Student: Which residue stands out at this site on the DUF2285 domain-containing protein from Sphingomonadaceae?

Tutor: A helical isoleucine, which several residues of the starting nanobody pack around. Structures and outcomes here are all computed, with a model's assessment of the interface standing in for an assay.

Student: The target sequence is: MRTKLLHQAPTGSVVSYDRSHLSLYAALLDAEKAGLDWTDAARTLMGINPAAVGAEECWTSHLERARWIVRDGLGNAILAFGQRE

The starting nanobody is: QVQLQESGGGLVEAGGSLRLSCLGSGLTWSFIVEGWFRQAPGKEREFVASILVATGSTNYADSVKGRFTISRDNAKNTVYLQMSSLKPEDTAVYYCAGILRGSPGVWGQGTQVTVSS

Here is the predicted structure of the unmutated complex.
Amino acid sequence: MRTKLLHQAPTGSVVSYDRSHLSLYAALLDAEKAGLDWTDAARTLMGINPAAVGAEECWTSHLERARWIVRDGLGNAILAFGQRE
Amino acid sequence: QVQLQESGGGLVEAGGSLRLSCLGSGLTWSFIVEGWFRQAPGKEREFVASILVATGSTNYADSVKGRFTISRDNAKNTVYLQMSSLKPEDTAVYYCAGILRGSPGVWGQGTQVTVSS
């Protein structure tokens, strides 16, 4: 199921939103490594208008969430995705 | 259906090196990220290292930076953890783990690494 993109990504323990957006998180990390400008990445990967109010915060929060999930949050994500809480 | 199997653990002297392997079987080519965790007796399982499968980008816990290297051989569907300059505090059961696109995450069974002083 494709879920609605939140204005800000979740914080704290992994939730169902994270499971639904894992491919997006991977794409954001790939864009960061490639040096892609955030406005282009936001438009193409997230489908948001980078000129819209809150667009940069939306981008930043999701990138920060993605970074956490592949580092300190990876164990939490693996546990959460292996269980259907 | 997807399984991870660790190998390469053992007893090693402080300052020594050891390479852990994590072989994936089943439909493993959909991994987004794979990584290593460890758990010492009486402690919580902690993150050690991870690698993004598509780009090879790596992440490390501060406690192992400069000493451990994670890598992946896509042809063999195997992730490695090269450990150098080992310390007694690296003693733990090491677990391989990964997240797949659209699937539950998976854990391996663990391999014991013991570093003697």
């Amino acid at each position: 199921m494709r879920t609605k993109l939140l204005h800000q990504a979740p914080t704290g323990s992994v939730v169902s939103y994270d499971r639904s957006h894992l491919s997006l998180y991977a794409a954001l990390l790939d864009a960061e490594k490639a040096g892609l400008d955030w406005t282009d990445a936001a438009r193409t990967l997230m489908g948001i208008n980078p000129a819209a109010v809150g667009a940069e915060e939306c981008w930043t929060s999701h990138l920060e969430r993605a970074r956490w999930i592949v580092r300190d949050g990876l164990g939490n994500a693996i546990l959460a995705f292996g269980q259907r809480e | 259906q997807v399984q991870l199997q660790e190998s390469g653990g053992g007893l090693v002297e402080a300052g020594g090196s050891l390479r852990l392997s994590c072989l994936g079987s089943g439909l493993t080519w959909s991994f987004i990220v794979e990584g290593w965790f460890r758990q010492a007796p009486g402690k919580e399982r902690e993150f050690v290292a991870s690698i993004l499968v598509a780009t090879g980008s790596t992440n490390y816990a501060d406690s192992v930076k400069g000493r451990f290297t994670i890598s992946r051989d896509n042809a063999k569907n195997t992730v490695y953890l090269q450990m150098s300059s080992l310390k007694p505090e690296d003693t733990a059961v090491y677990y391989c783990a990964g997240i797949l696109r659209g699937s539950p995450g998976v854990w391996g069974q663990g391999t014991q690494v013991t570093v003697s002083s």

Tutor: That isoleucine is the target's Ile78. Numbering runs sequentially along each chain, without an antibody scheme. Edited residues always belong to the binder, and the partners they touch to the target. Each step is compared with the baseline, the best design so far.

Student: The first step takes Asn59 to Val in CDR2 and Leu100 to Tyr in CDR3. Asn59 rests on Arg71, and Leu100 grazes Leu22. Does this strengthen or weaken the complex?

Tutor: Neither, as predicted, so the baseline stays. The variant has no reliable pose, which leaves its contacts unknown.

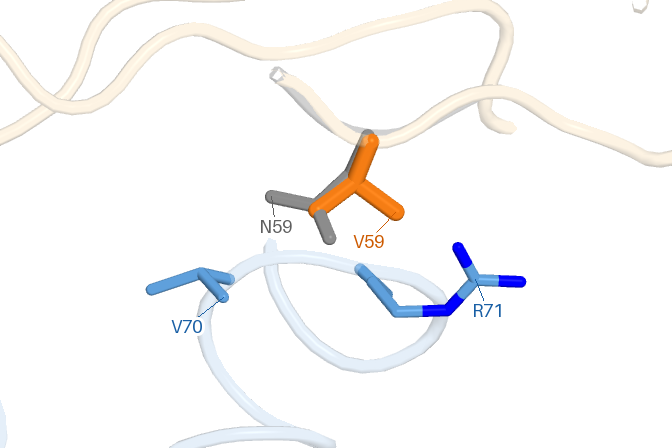
Asn59 to Val, overlaid on the baseline pose near Val70 and Arg71, with the old side chain gray, the new one orange and target residues blue. Here and below, any dashes link polar atoms that lie close in one sampled model; the text goes by what most predictions agree on, which may be fewer bonds.

Student: How would you classify Gly98 to Arg with Leu100 to Arg? These CDR3 residues brush Ile78 and Leu22, respectively.

Tutor: Predicted binding is decreased. The placement is uncertain, but two long, charged side chains may suit this nonpolar patch poorly.

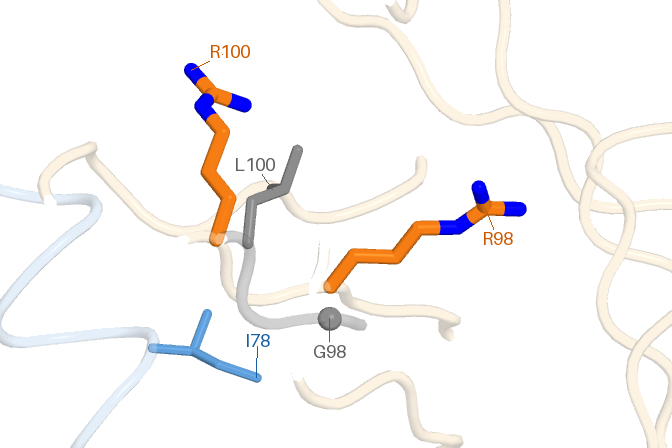
Leu100 to Arg and Gly98 to Arg, with the target's Ile78.

Student: Ile32 in CDR1 packs against Ala26, while Gly105 in CDR3 skims Phe81 and Gly82. Does Ile32 to Val with Gly105 to Ser reduce affinity?

Tutor: No, predicted affinity seems steady. Val32 keeps the Ala26 contact. Ser105 hydrogen-bonds to the backbone of Ile78 and Gly82 and packs against Ile78 and Phe81. A small polar residue apparently fits, but the baseline stays.

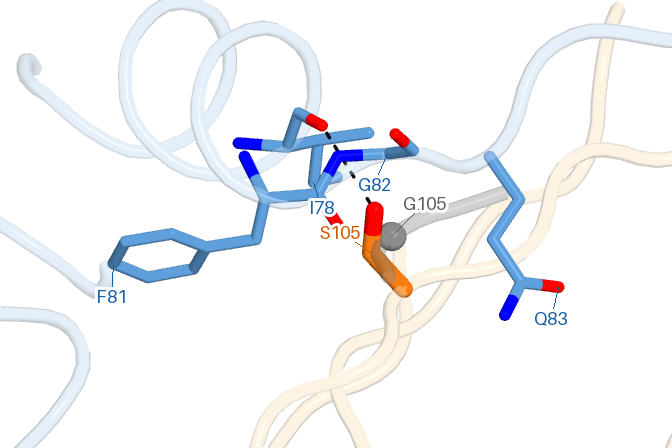
Gly105 to Ser beside the target's Ile78, Phe81, Gly82 and Gln83.

Student: Next come Asn59 to Lys, at the Arg71 contact, and Ala97 to Thr, where CDR3 just reaches Ile78. Is binding more or less avid?

Tutor: Less avid, the model predicts, with no dependable pose. Lysine might repel Arg71, or branched threonine might crowd Ile78.

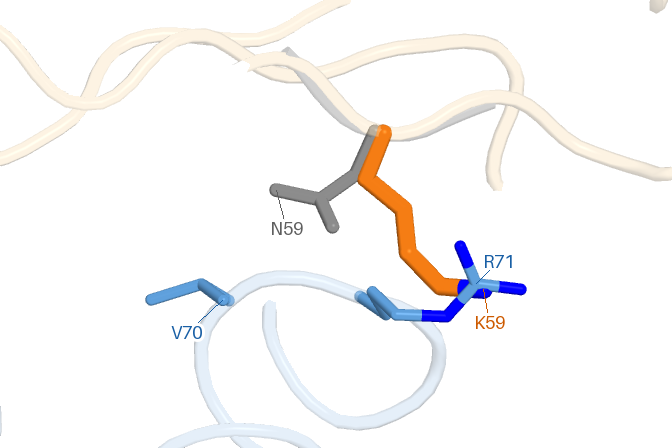
Asn59 to Lys, overlaid on the baseline pose near Val70 and Arg71.

Student: What happens to complex formation with Leu52 to Thr, Gly98 to Arg and Ile99 to Asp? Leu52 in CDR2 contacts Leu29 and Val70, and Gly98 grazes Ile78. Ile99 in CDR3 nestles among Leu22, Leu74, Ala77, Ile78 and Phe81.

Tutor: It is predicted to be disfavoured, and the pose is unresolved. Burying aspartate among hydrophobic residues is probably costly, though any of these edits could contribute.

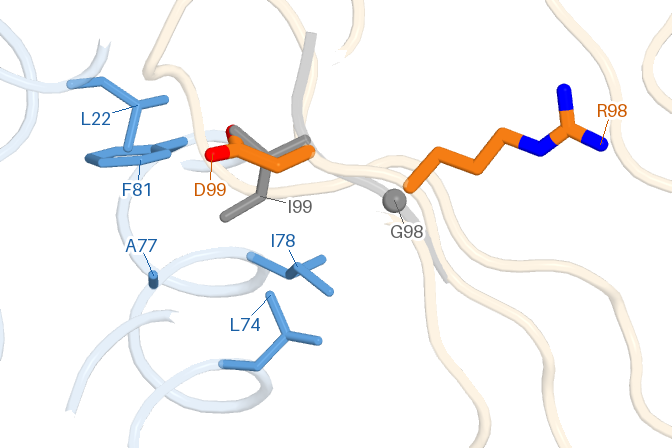
Ile99 to Asp and Gly98 to Arg, overlaid on the baseline pose near Leu22, Leu74, Ala77, Ile78 and Phe81.

Student: Take Ile32 to Tyr, Thr55 to Arg and Gly98 to Tyr. Ile32 meets Ala26, Thr55 in CDR2 leans on Lys33, and Gly98 brushes Ile78. Stronger or weaker?

Tutor: Weaker, by prediction. No trustworthy pose emerges, but every replacement is larger, so crowding is plausible.

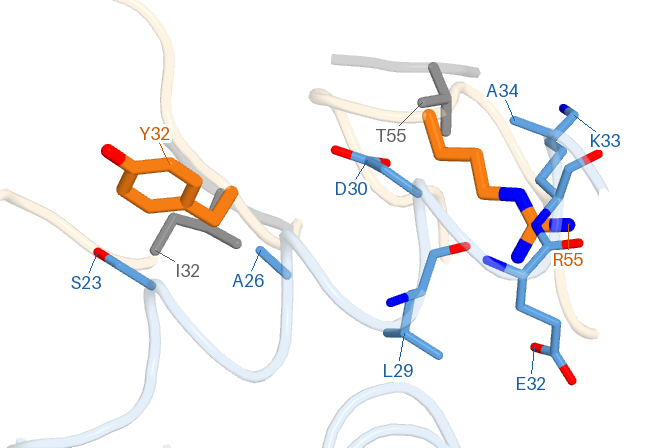
Thr55 to Arg and Ile32 to Tyr, overlaid on the baseline pose near Ser23, Ala26, Asp30 and Lys33.

Student: How would you classify Ala97 to Leu with Pro104 to Gln? In CDR3, the alanine lightly touches Ile78 and the proline Phe81.

Tutor: Computed binding is decreased, without a reliable placement. Leucine matches the nonpolar surroundings but may be too big, and losing proline could alter the loop.

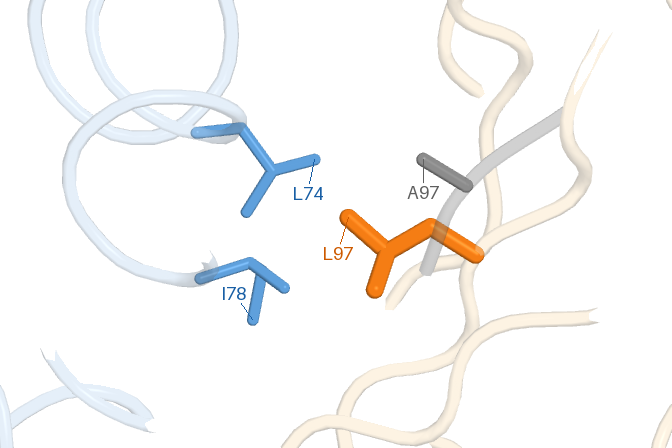
Ala97 to Leu beside the target's Leu74 and Ile78.

Student: Do Gly35 to Phe, Thr55 to Lys and Ala97 to Phe reduce affinity? Gly35 in CDR1 has no lasting target contact, Thr55 rests on Lys33, and Ala97 skims Ile78.

Tutor: Yes, predicted affinity seems to decrease. The pose is uncertain. Aromatic rings may not fit where such small residues sit, and the new lysine could repel the target's Lys33.

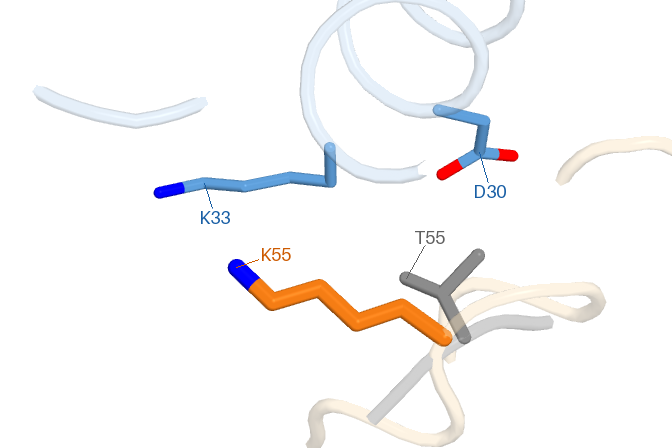
Thr55 to Lys beside the target's Asp30 and Lys33.

Student: Now Gly35 to Asn, at that noncontacting position, and Ile99 to Leu, in the hydrophobic cluster around Leu74, Ile78 and Phe81. More or less avid?

Tutor: Less avid in the prediction, with no settled pose. Leucine keeps the hydrophobicity but moves the branch point, so shape may matter. Equally, position 35 may have no room for a side chain.

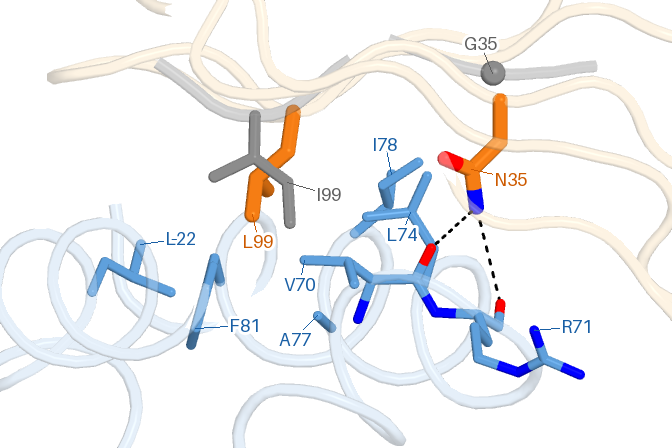
Ile99 to Leu and Gly35 to Asn, with target residues including Leu22, Leu74, Ile78 and Phe81.

Student: What about complex formation with Leu52 to Ile and Gly105 to Tyr? Leu52 lies against Leu29 and Val70, and Gly105 grazes Phe81 and Gly82.

Tutor: It is predicted to be disfavoured, and the contacts can't be trusted. Position 105 accepts serine but perhaps not a ring, although the altered branching at 52 could also be responsible.

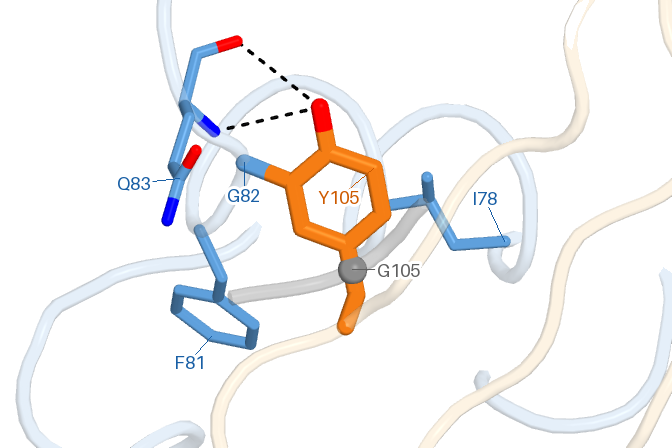
Gly105 to Tyr beside the target's Ile78, Phe81, Gly82 and Gln83.

Student: Consider Trp29 to Ser and Val33 to Ile in CDR1, plus Ser103 to Gly in CDR3. Only Val33 has steady partners, Val70 and Leu74. Does this strengthen or weaken the complex?

Tutor: It strengthens it greatly in the prediction, making this the baseline. Ile33 keeps both partners, while Ser29 and Gly103 make no lasting contact. Elsewhere, the binder's Thr55 gains a hydrogen bond to Asp30, Arg101 one to Ser23, and Asp62 a salt bridge with Arg71, while Leu52 leaves Val70. The loops may settle differently, but the edited residues' own contacts don't explain the gain.

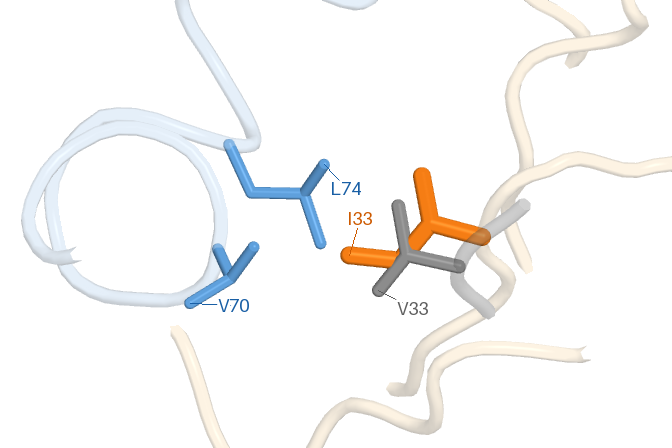
Val33 to Ile beside the target's Val70 and Leu74.

Student: Ser50 in CDR2 now hydrogen-bonds to the backbone of Val70, and Ala97 still brushes Ile78. How would you classify Ser50 to Gly with Ala97 to Phe?

Tutor: Predicted binding is sharply decreased, with no reliable pose. Glycine lacks the hydroxyl for that bond. Also, every enlargement of Ala97 accompanies a loss, suggesting tight space, though none is tested alone.

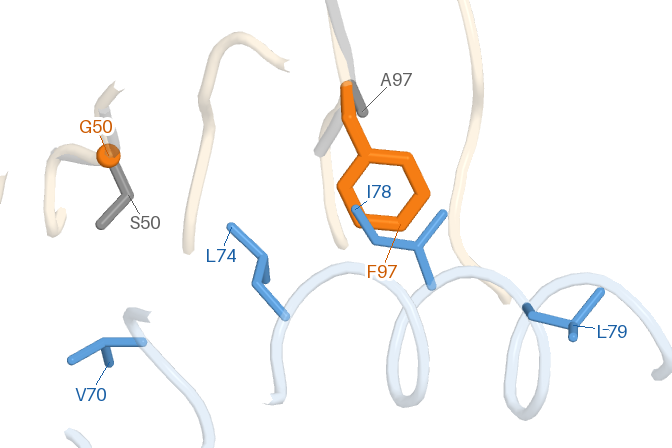
Ala97 to Phe and Ser50 to Gly, overlaid on the baseline pose near Val70, Leu74, Ile78 and Leu79.

Student: Does Thr55 to Ser with Ser57 to Asn, both in CDR2, reduce affinity? Thr55 packs against Asp30 and hydrogen-bonds to it, while Ser57 only grazes Asp30 and Lys33.

Tutor: No, predicted affinity seems to increase, and both edits join the baseline. Ser55 retains the hydrogen bond. Asn57 bonds to Asp30 and the backbone of Leu29, and packs against Lys33. Its longer amide probably reaches these polar groups better, though the edits aren't separated.

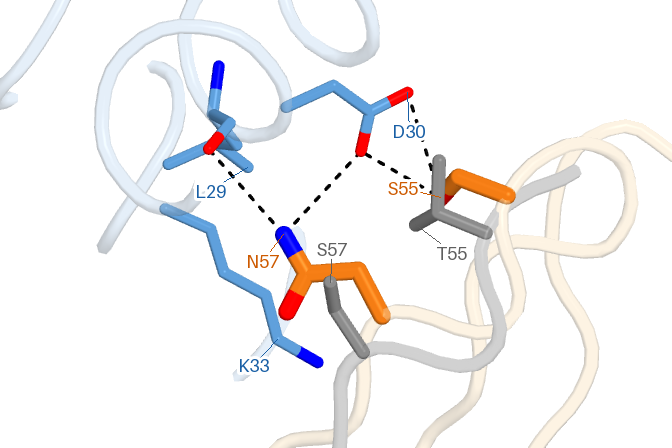
Ser57 to Asn and Thr55 to Ser beside the target's Leu29, Asp30 and Lys33.

Student: Now Ile33 to Val, Ser55 to Gly and Asn57 to Lys. Ile33 contacts Val70 and Leu74, and the others make those bonds around Asp30. More or less avid?

Tutor: About equally avid by prediction, so the baseline holds. Val33 keeps only Leu74, Gly55 bonds to Asp30 through its backbone, and Lys57 packs against Lys33 without asparagine's bonds. Meanwhile the binder's Ile32 gains Ser23, Leu52 gains Asp30 and Val70, and Trp107 loses Gly75. The gains may offset the losses.

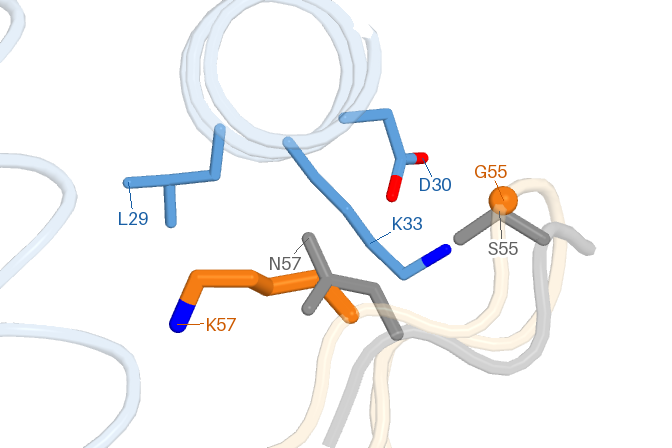
Asn57 to Lys and Ser55 to Gly beside the target's Leu29, Asp30 and Lys33.

Student: What does Ile33 to Val with Arg101 to Asn do to complex formation? Ile33 meets Val70 and Leu74, and Arg101 in CDR3 now just skims Ser23.

Tutor: It is predicted to be essentially unaffected, and the baseline stays. Val33 again loses Val70, Asn101 has no steady partner, and Ile32 picks up Ser23. So isoleucine at 33 seems dispensable here, and unlikely to explain the earlier large gain alone.

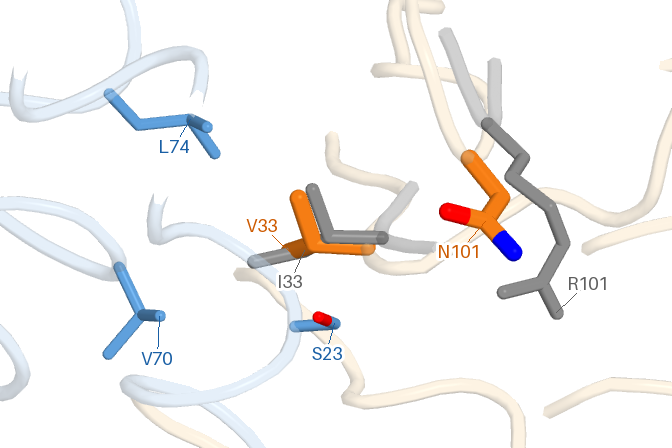
Ile33 to Val and Arg101 to Asn, with the target's Ser23, Val70 and Leu74.

Student: Does Glu34 to Met with Pro104 to Val strengthen or weaken the complex? Glu34 in CDR1 has no steady contact, and Pro104 brushes Phe81, Gly82 and Gln83.

Tutor: The prediction is that it strengthens it, so both edits are kept. Val104 packs against Gln83, Ala97 now packs against Ile78, and Met34 has no lasting partner. Replacing proline may let CDR3 settle closer, or methionine may help from within the nanobody.

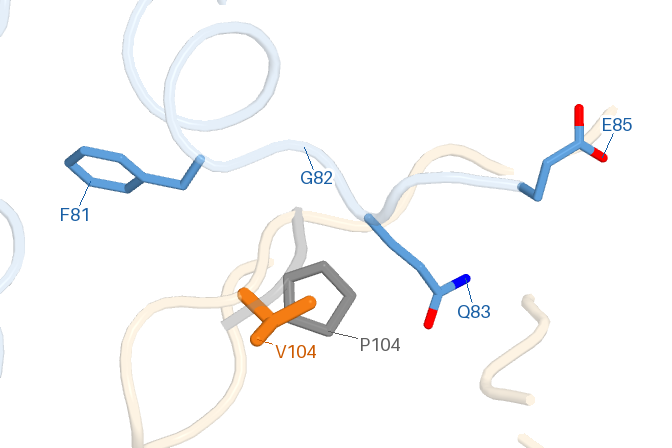
Pro104 to Val beside the target's Phe81, Gly82, Gln83 and Glu85.

Student: Which design is best overall?

Tutor: This one, with a confidently modelled interface and far better predicted binding than the start. It carries Trp29 to Ser, Val33 to Ile, Glu34 to Met, Thr55 to Ser, Ser57 to Asn, Ser103 to Gly and Pro104 to Val.

Its sequence is: QVQLQESGGGLVEAGGSLRLSCLGSGLTSSFIIMGWFRQAPGKEREFVASILVASGNTNYADSVKGRFTISRDNAKNTVYLQMSSLKPEDTAVYYCAGILRGGVGVWGQGTQVTVSS

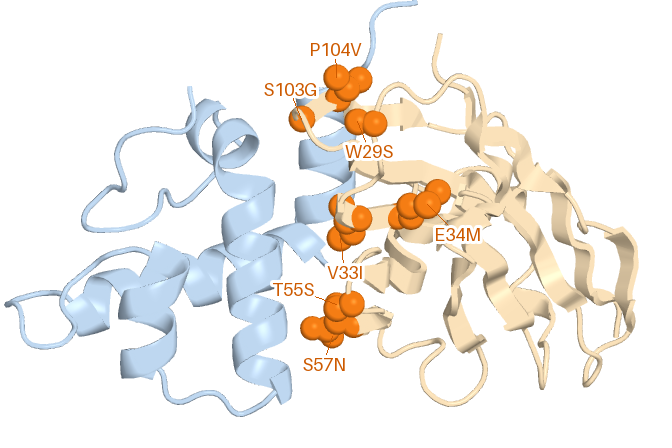
The whole final complex, with the target pale blue, the binder pale orange and side chains that differ from the start as orange spheres.

Student: So what does this target want from a binder?

Tutor: The predictions favour hydrophobic cover over the target's Leu74, Ile78 and Phe81, supplied by Ile99 and the framework's Phe37, Phe47 and Trp107. Isoleucine or valine serves at 33, and Leu52 covers Ala26 and Leu29.

Around that core, they favour compact hydrogen-bonding residues: Ser50 for the backbone of Val70, and Ser55 and Asn57 for Asp30, where some substitution is tolerated. In CDR3, Val104 rests against Gln83, and Gly105 bonds backbone to backbone with Phe81 and Gln83.

They argue against bulk at 35, 97, 98 and 105, long basic side chains at 55, and replacing Ser50, Leu52 or Ile99. Those warnings all come from combined edits, so each individual position remains a suspect rather than a proven cause.